# Nanobody substitutions against a Mycobacterium C40 family peptidase

Target, a C40 family peptidase from Mycobacterium (possibly a single domain): YRWGAAGPDAFDCSGLVVWAYAQIGTALPHSSQALARGGQPIARANLEPGDVVVYYRAATHVGLYSGDGMVIHASTPGRPVVEVPIDAAGPYNQARRY

Starting nanobody (numbered sequentially, as is the target): QVQLVQSGGGLVQAGGSLRLSCAASVRTFEDYVSGWYRQAPGKQRELVADIYINDYPYYADSGKGRFTISRDNAKNTVYLQMNRLKPEDTAVYYCHAFDPEYGGPLAWGQGTQVTVSS

Predicted complex (target, then binder):
Amino acid sequence: YRWGAAGPDAFDCSGLVVWAYAQIGTALPHSSQALARGGQPIARANLEPGDVVVYYRAATHVGLYSGDGMVIHASTPGRPVVEVPIDAAGPYNQARRY
Amino acid sequence: QVQLVQSGGGLVQAGGSLRLSCAASVRTFEDYVSGWYRQAPGKQRELVADIYINDYPYYADSGKGRFTISRDNAKNTVYLQMNRLKPEDTAVYYCHAFDPEYGGPLAWGQGTQVTVSS
Repeated sequence: YRWGAAGPDAFDCSGLVVWAYAQIGTALPHSSQALARGGQPIARANLEPGDVVVYYRAATHVGLYSGDGMVIHASTPGRPVVEVPIDAAGPYNQARRY
Repeated sequence: QVQLVQSGGGLVQAGGSLRLSCAASVRTFEDYVSGWYRQAPGKQRELVADIYINDYPYYADSGKGRFTISRDNAKNTVYLQMNRLKPEDTAVYYCHAFDPEYGGPLAWGQGTQVTVSS
């Protein structure tokens, strides 16, 4: 899964989430803080693929849970989308299901 | 405001090894993602390796199994150990860092030439 590799500025973190959900017909806000306030809160133990994982106390970074303790995220525009362990993308804050 | 200063590089014969270093001007380098891109003549700049939070490494296919990324957070320095070098690894190597909290690039290093002769 490599969205950022197609172009140098394809996604920021919330842009990846917005893009992914648009593919299944769901419009989400292009703001990590807005993503942290919507949907249903999900306990970390109940994460399922597709859940939005929110990082940092101010909710400044997000990724998509991909299963098996892994998160897919766009760490900055112009970089490839990568899959990393959930705690390697930043300090965990909360999760949301849309 | 973040500065990245690279060292290492140079000319090496195929099968040889080099270690690239990149020192950052920040106090808490462990809070950043850092790593290396390279650009060969006539090609686009490509990711080589990154080191993520908690020192989790990521390797692009070109160097997987041959390159090792590591970080010394006490020295604010990231390293790329390149083993079994091939002529195809010839490129200018750029270190980079970014703050994943705000999703933006912080800095690029000045670049260092790696030349692998057959």

All structures and binding effects described here were predicted by computation rather than measured.

## CDR2 and the target surface from Val82 to Gly90

In round 1, Y56K decreased predicted affinity, and the starting design remained the parent. The binder's Tyr56, in CDR2, had packed against target Val84, Pro85 and Ala88, whereas the lysine variant could not be placed reliably on the target. A flexible, charged side chain was probably a poor substitute for a broad ring on this nonpolar patch.

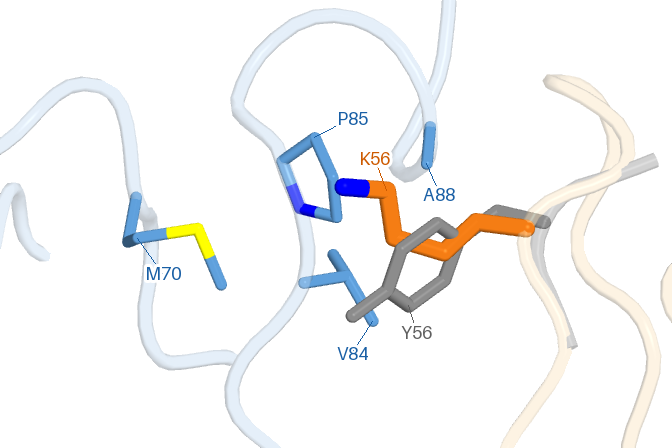
Y56K laid onto the parent's pose near target Val84, Pro85 and Ala88, with the old side chain gray, the new one orange and target residues blue. Only one of the repeated predictions is pictured each time, with dashes for its possible hydrogen bonds; the text goes by what most predictions agree on, which may be fewer bonds.

Round 2 introduced Y58N/P100T, which was predicted to bind worse and was discarded. In the parent, Tyr58 of CDR2 rested on target Val82, while Pro100 of CDR3 grazed target Tyr56, His61 and Ala89. The variant's binding mode was uncertain. Asparagine offers less packing surface and threonine relaxes proline's backbone constraint, but the two effects could not be separated.

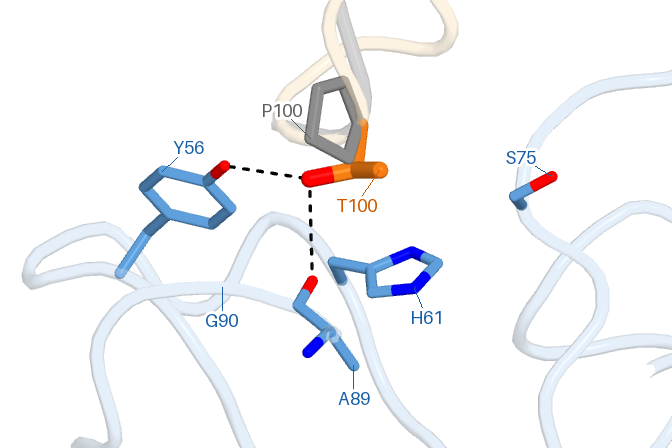
P100T near target Tyr56, His61 and Ala89.

With I53F in round 3, predicted affinity increased, and the variant became the parent. Ile53 in CDR2 had packed on target Ala88 and formed a backbone-to-backbone hydrogen bond with it. Phenylalanine preserved both interactions and extended the packing to target Ala89 and Gly90. Such small residues leave room for a hydrophobic side chain to approach the backbone, and the wider coverage may explain the gain.

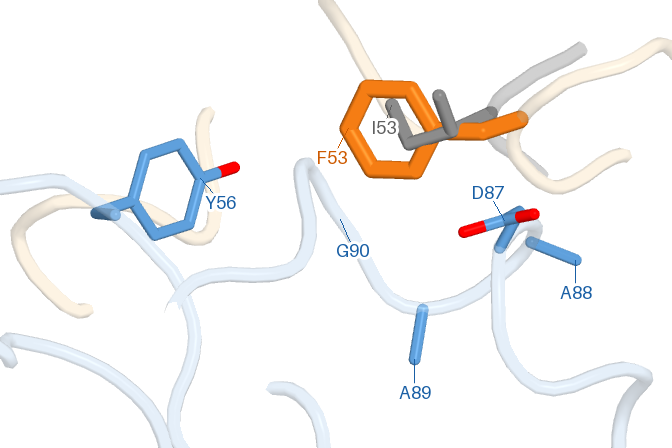
I53F beside target Ala88, Ala89 and Gly90.

T28D/Y58K, in round 4, left predicted affinity essentially unchanged and was not retained. Position 28 in CDR1 made no persistent target contact as either residue. Lys58 exchanged the tyrosine's packing on target Val82 for packing on Trp3 and Val84 and a hydrogen bond to the Glu83 backbone, while binder Tyr52 lost contact with target His73. Lysine's long aliphatic stem and terminal amine suit such a mixed surface, and the gains and losses may have cancelled.

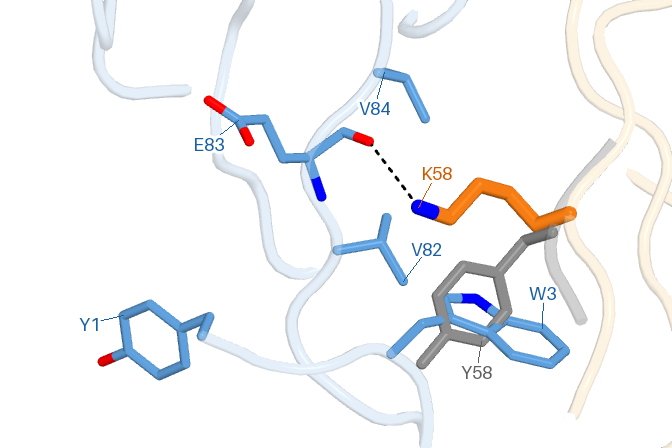
Y58K among target Trp3, Val82, Glu83 and Val84.

The round 5 variant, Y52F/G104D, was a far poorer predicted binder and was dropped. Tyr52 in CDR2 had packed against target His73, Val82, Val84 and Ala88, and in the starting design it had also hydrogen-bonded to Arg79. Gly104 in CDR3 only brushed target Thr76. No dependable pose emerged for the variant. Removing the tyrosine hydroxyl or putting a charged side chain at a flexible glycine could each have been responsible.

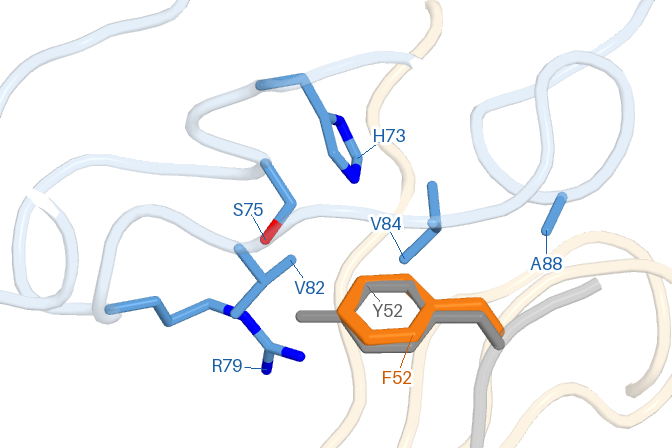
Y52F near target His73, Arg79, Val82 and Val84.

## CDR1, CDR3 and the region around target His61

Predicted affinity fell sharply with V33D/E101L in round 6, so the parent was kept. Val33 in CDR1 had made marginal contact with target Arg79. Glu101 in CDR3 had packed on target Tyr56 and hydrogen-bonded through its backbone to Thr60. The variant had no well-defined placement. Leucine could in principle keep a backbone bond, and aspartate might have been expected to suit a nearby arginine, so the contacts did not identify the cause.

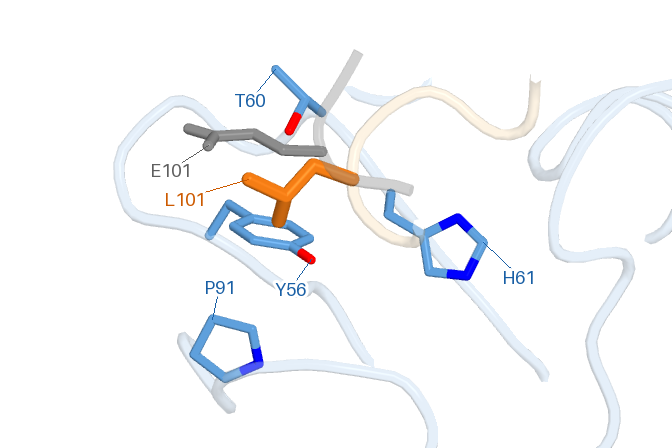
E101L laid onto the parent's pose near target Tyr56, Thr60 and His61.

In round 7, V33Y was predicted to bind better and was carried forward. Where valine had scarcely reached target Arg79, tyrosine packed against His73, Ser75 and Ala89 and hydrogen-bonded to the Ala89 backbone. Its neighbors adjusted: binder Tyr52 left target His73, Phe53 left Ala89, and Phe98 traded Arg79 for Pro77. The long ring with its polar tip apparently filled space that valine could not span.

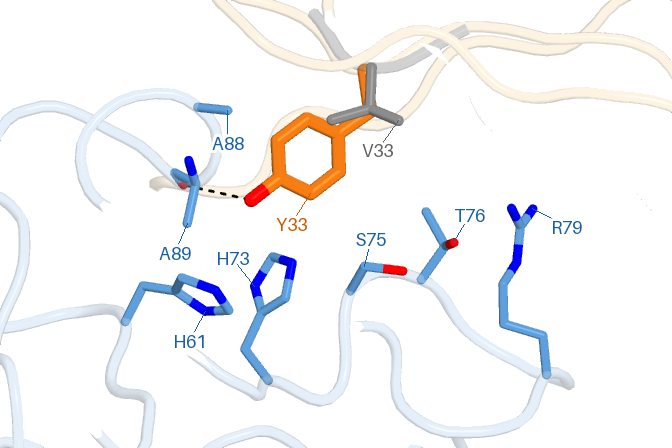
V33Y among target His73, Ser75, Arg79 and Ala89.

## CDR2 against the short helix at target Ala88

F53L/D99N increased predicted affinity in round 8 and became the parent. Leu53 kept the backbone hydrogen bond to target Ala88 and the packing on Ala88 and Gly90, while position 99 in CDR3 had no stable target contact before or after. Binder Asn54 recovered a hydrogen bond to the target Asp87 backbone that had been present in the starting design. Leucine may have fitted more comfortably now that Tyr33 covered target Ala89, although removing the charge at position 99 could also have contributed.

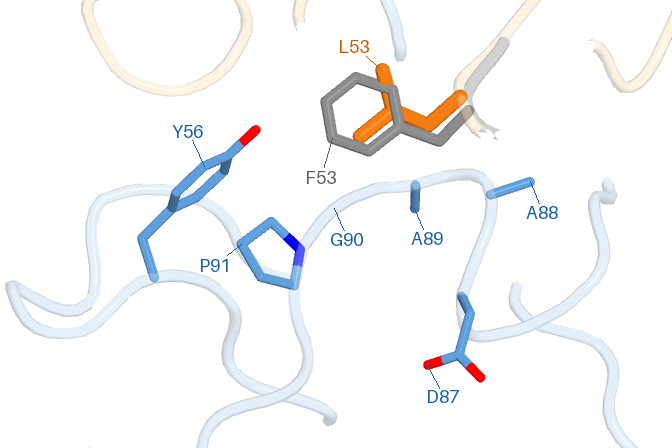
F53L beside target Asp87, Ala88 and Gly90.

Round 9 tested Y56L, which was predicted to bind much worse and was rejected. The packing of binder Tyr56 on target Val84, Pro85 and Ala88 gave way to an unresolved binding mode. Since both lysine and leucine had lowered predicted affinity here, hydrophobicity alone seemed insufficient. The patch probably favored the reach and flat face of an aromatic ring, which stacks well against proline.

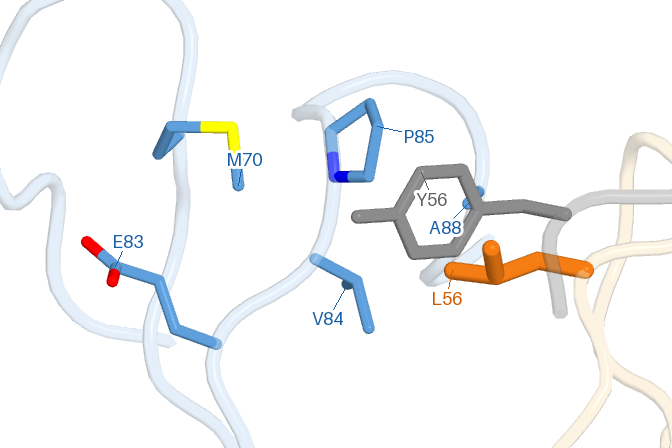
Y56L near target Val84, Pro85 and Ala88.

L53Y gave a poorer predicted binder in round 10, and leucine stayed. Tyrosine retained the contacts with target Ala88 and Gly90 and added Pro91, and framework residue Leu47 gained packing on target Arg79. However, binder Tyr52 lost a hydrogen bond to target Ser75 and its packing on Ala88. The larger, more polar side chain may have reached farther at the expense of its neighbor's fit.

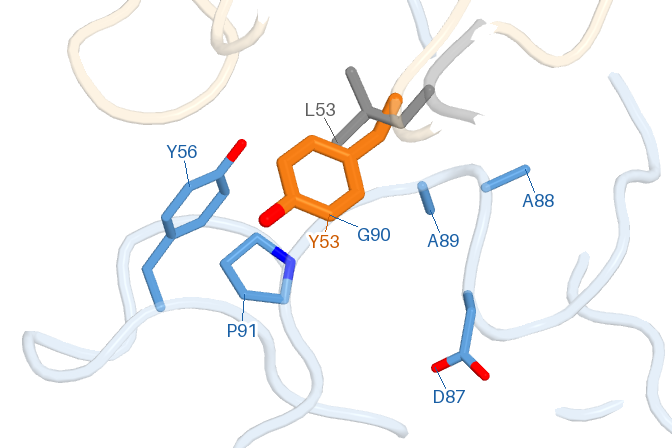
L53Y beside target Ala88, Gly90 and Pro91.

## CDR3 and the target loops

In round 11, H96T/F98L yielded a better predicted binder, which replaced the parent. Both positions lie in CDR3. His96 had packed on and hydrogen-bonded to target Arg79, whereas threonine made only slight contact. Phe98 had packed on target Thr76 and Pro77, and leucine lay on Ser75 and Thr76 instead. Binder Leu106 gained packing on Arg79, while binder Tyr56 lost target Ala88. The smaller side chains may have let CDR3 settle against this loop despite the lost hydrogen bond, but neither was tested alone.

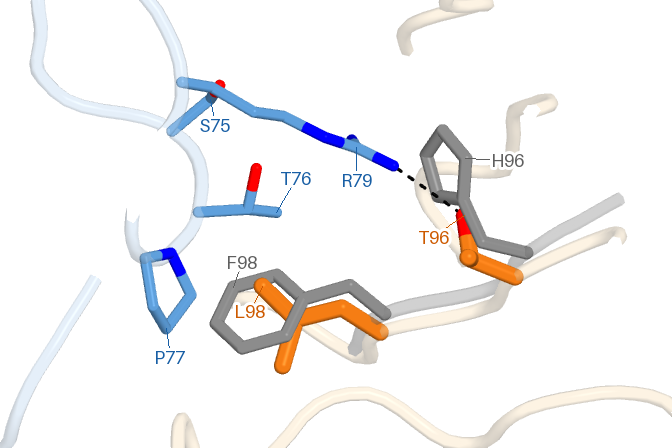
H96T/F98L against target Ser75, Thr76, Pro77 and Arg79.

N54Q/P100L caused a large decrease in predicted affinity in round 12 and was set aside. Asn54 in CDR2 had hydrogen-bonded to the target Asp87 backbone, and Pro100 had packed on target Tyr56. The variant could not be positioned with confidence. A longer amide could have misaligned the bond, and losing proline could have loosened CDR3; this round did not distinguish them.

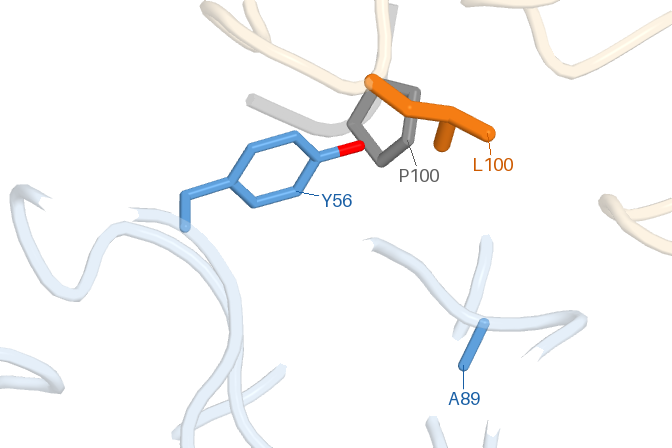
P100L laid onto the parent's pose near target Tyr56 and Ala89.

Round 13, L106S, made little difference to predicted affinity, and the parent was retained. Leu106 in CDR3 had packed on target Thr76 and Arg79, which the small, polar serine only skimmed. This packing therefore seemed to contribute little, making it an unlikely explanation for the gain in round 11.

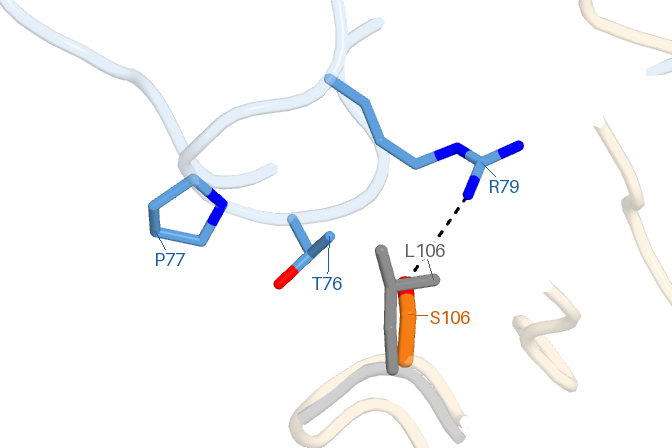
L106S near target Thr76 and Arg79.

The G104L/L106Y variant of round 14 was predicted to bind worse and was not adopted. Gly104 had lightly touched target Trp3, and leucine found no lasting contact. Tyr106 packed on target Arg79 and added a hydrogen bond to it, but gave up Thr76. As in round 5, replacing Gly104 accompanied a decline, which could reflect a need for glycine's flexibility, although the bulkier Tyr106 could equally have been the cause.

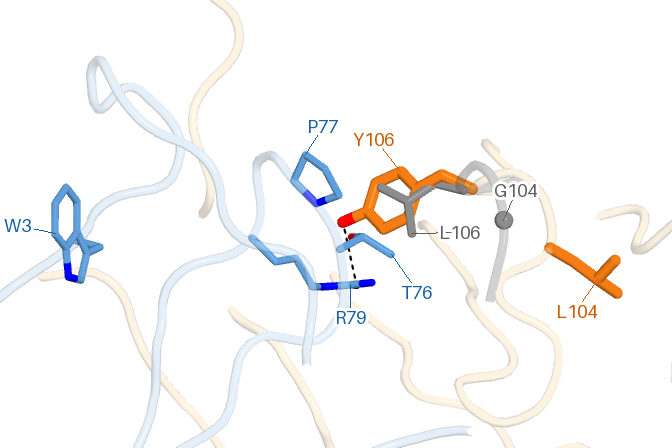
G104L/L106Y near target Trp3, Thr76 and Arg79.

## The CDR2 and CDR1 face

N54Q alone, in round 15, greatly decreased predicted affinity and was discarded. The parent's Asn54 hydrogen-bonded to the target Asp87 backbone, but the glutamine variant had no reliable pose. Glutamine carries the same amide one methylene farther out, which suggested a tight geometric requirement. This substitution was sufficient to account for the decline in round 12, leaving the effect of P100L unknown.

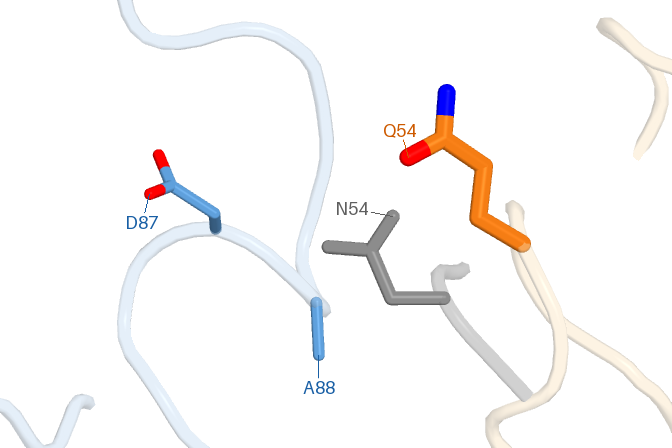
N54Q beside target Asp87 and Ala88.

In round 16, L53Y was made on the parent carrying H96T/F98L and was a much poorer predicted binder, so Leu53 remained. Tyrosine again kept the contacts with target Ala88 and Gly90 and reached Pro91. Binder Tyr56 regained target Ala88, while Leu106 lost Thr76. These modest shifts did not explain the size of the decrease, but in both backgrounds a broader contact at position 53 came with weaker predicted binding.

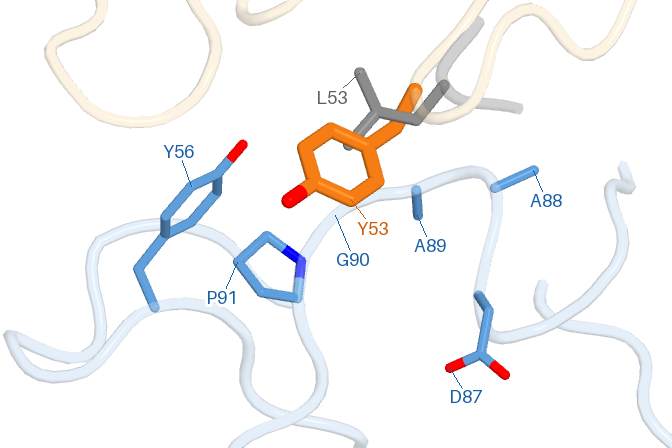
L53Y near target Ala88, Gly90 and Pro91.

Predicted affinity stayed about the same with Y58H in round 17, and the parent was unchanged. Histidine packed on target Val82 as tyrosine had, and binder Tyr56 picked up target Ala88. A smaller, more polar ring appeared adequate for this contact.

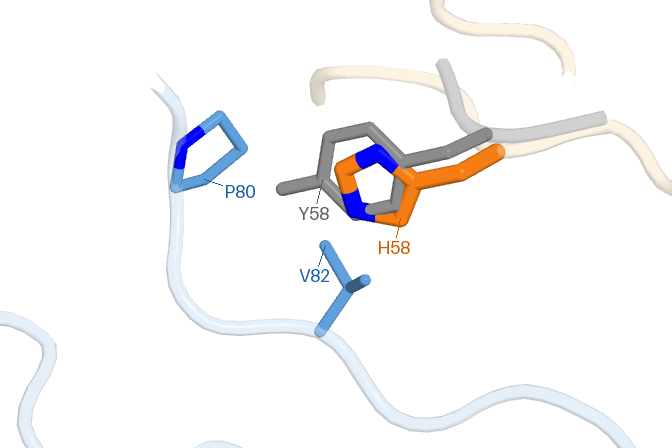
Y58H near target Pro80 and Val82.

The reversion Y33V, in round 18, was predicted to bind far worse and was not kept. In the parent, Tyr33 packed on target His73, Ser75 and Ala89 and hydrogen-bonded to His61 and the Ala89 backbone. Valine lost all of these and merely grazed Arg79. Together with round 7, this supported a major role for the tyrosine.

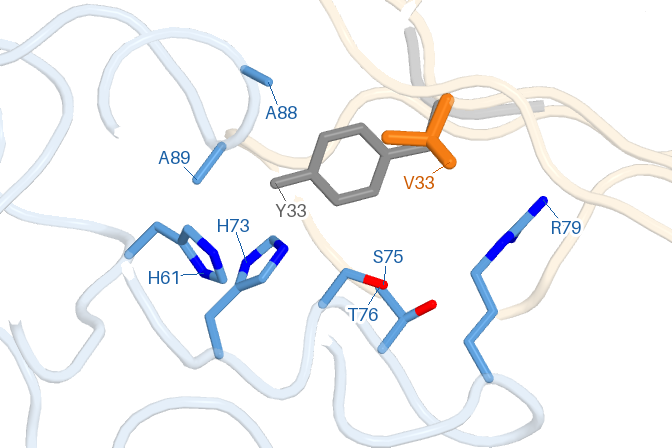
Y33V near target His61, His73, Ser75, Arg79 and Ala89.

## The interface as a whole

The best design was the round 11 variant, which differed from the start by V33Y/I53L/H96T/F98L/D99N. It was predicted to bind far better than the starting nanobody, and its interface was modelled with moderate confidence.

Final nanobody: QVQLVQSGGGLVQAGGSLRLSCAASVRTFEDYYSGWYRQAPGKQRELVADIYLNDYPYYADSGKGRFTISRDNAKNTVYLQMNRLKPEDTAVYYCTALNPEYGGPLAWGQGTQVTVSS

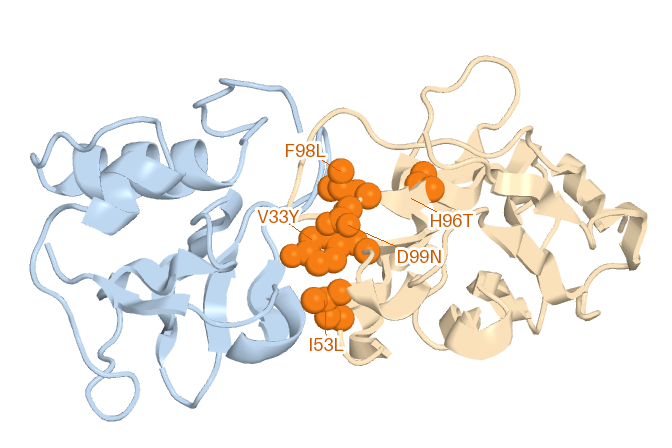
The final complex, with the target pale blue, the binder pale orange and side chains differing from the start shown as orange spheres.

The predictions favored an interface carried by CDR2 and Tyr33 of CDR1. Single substitutions supported tyrosine at binder position 33, against target His61, His73, Ser75 and Ala89; asparagine at 54, bonded to the target Asp87 backbone; and tyrosine at 56, over target Val84 and Pro85. Position 53 suited a nonpolar side chain against target Ala88 and Gly90, with leucine in the best design. Binder Tyr52, the Asp50 salt bridge to target Arg79 and Leu47 on target Pro80 also remained, although none was tested in isolation.

In CDR3, the predictions favored the smaller Thr96 and Leu98 as a pair beside the target loop from Ser75 to Arg79. Binder position 58 tolerated histidine, or lysine alongside T28D, and position 106 tolerated serine. The predictions argued against valine at 33, tyrosine at 53, glutamine at 54, and lysine or leucine at 56. Replacing binder Tyr52, Pro100, Glu101 or Gly104 also warranted caution, though the evidence came only from paired substitutions.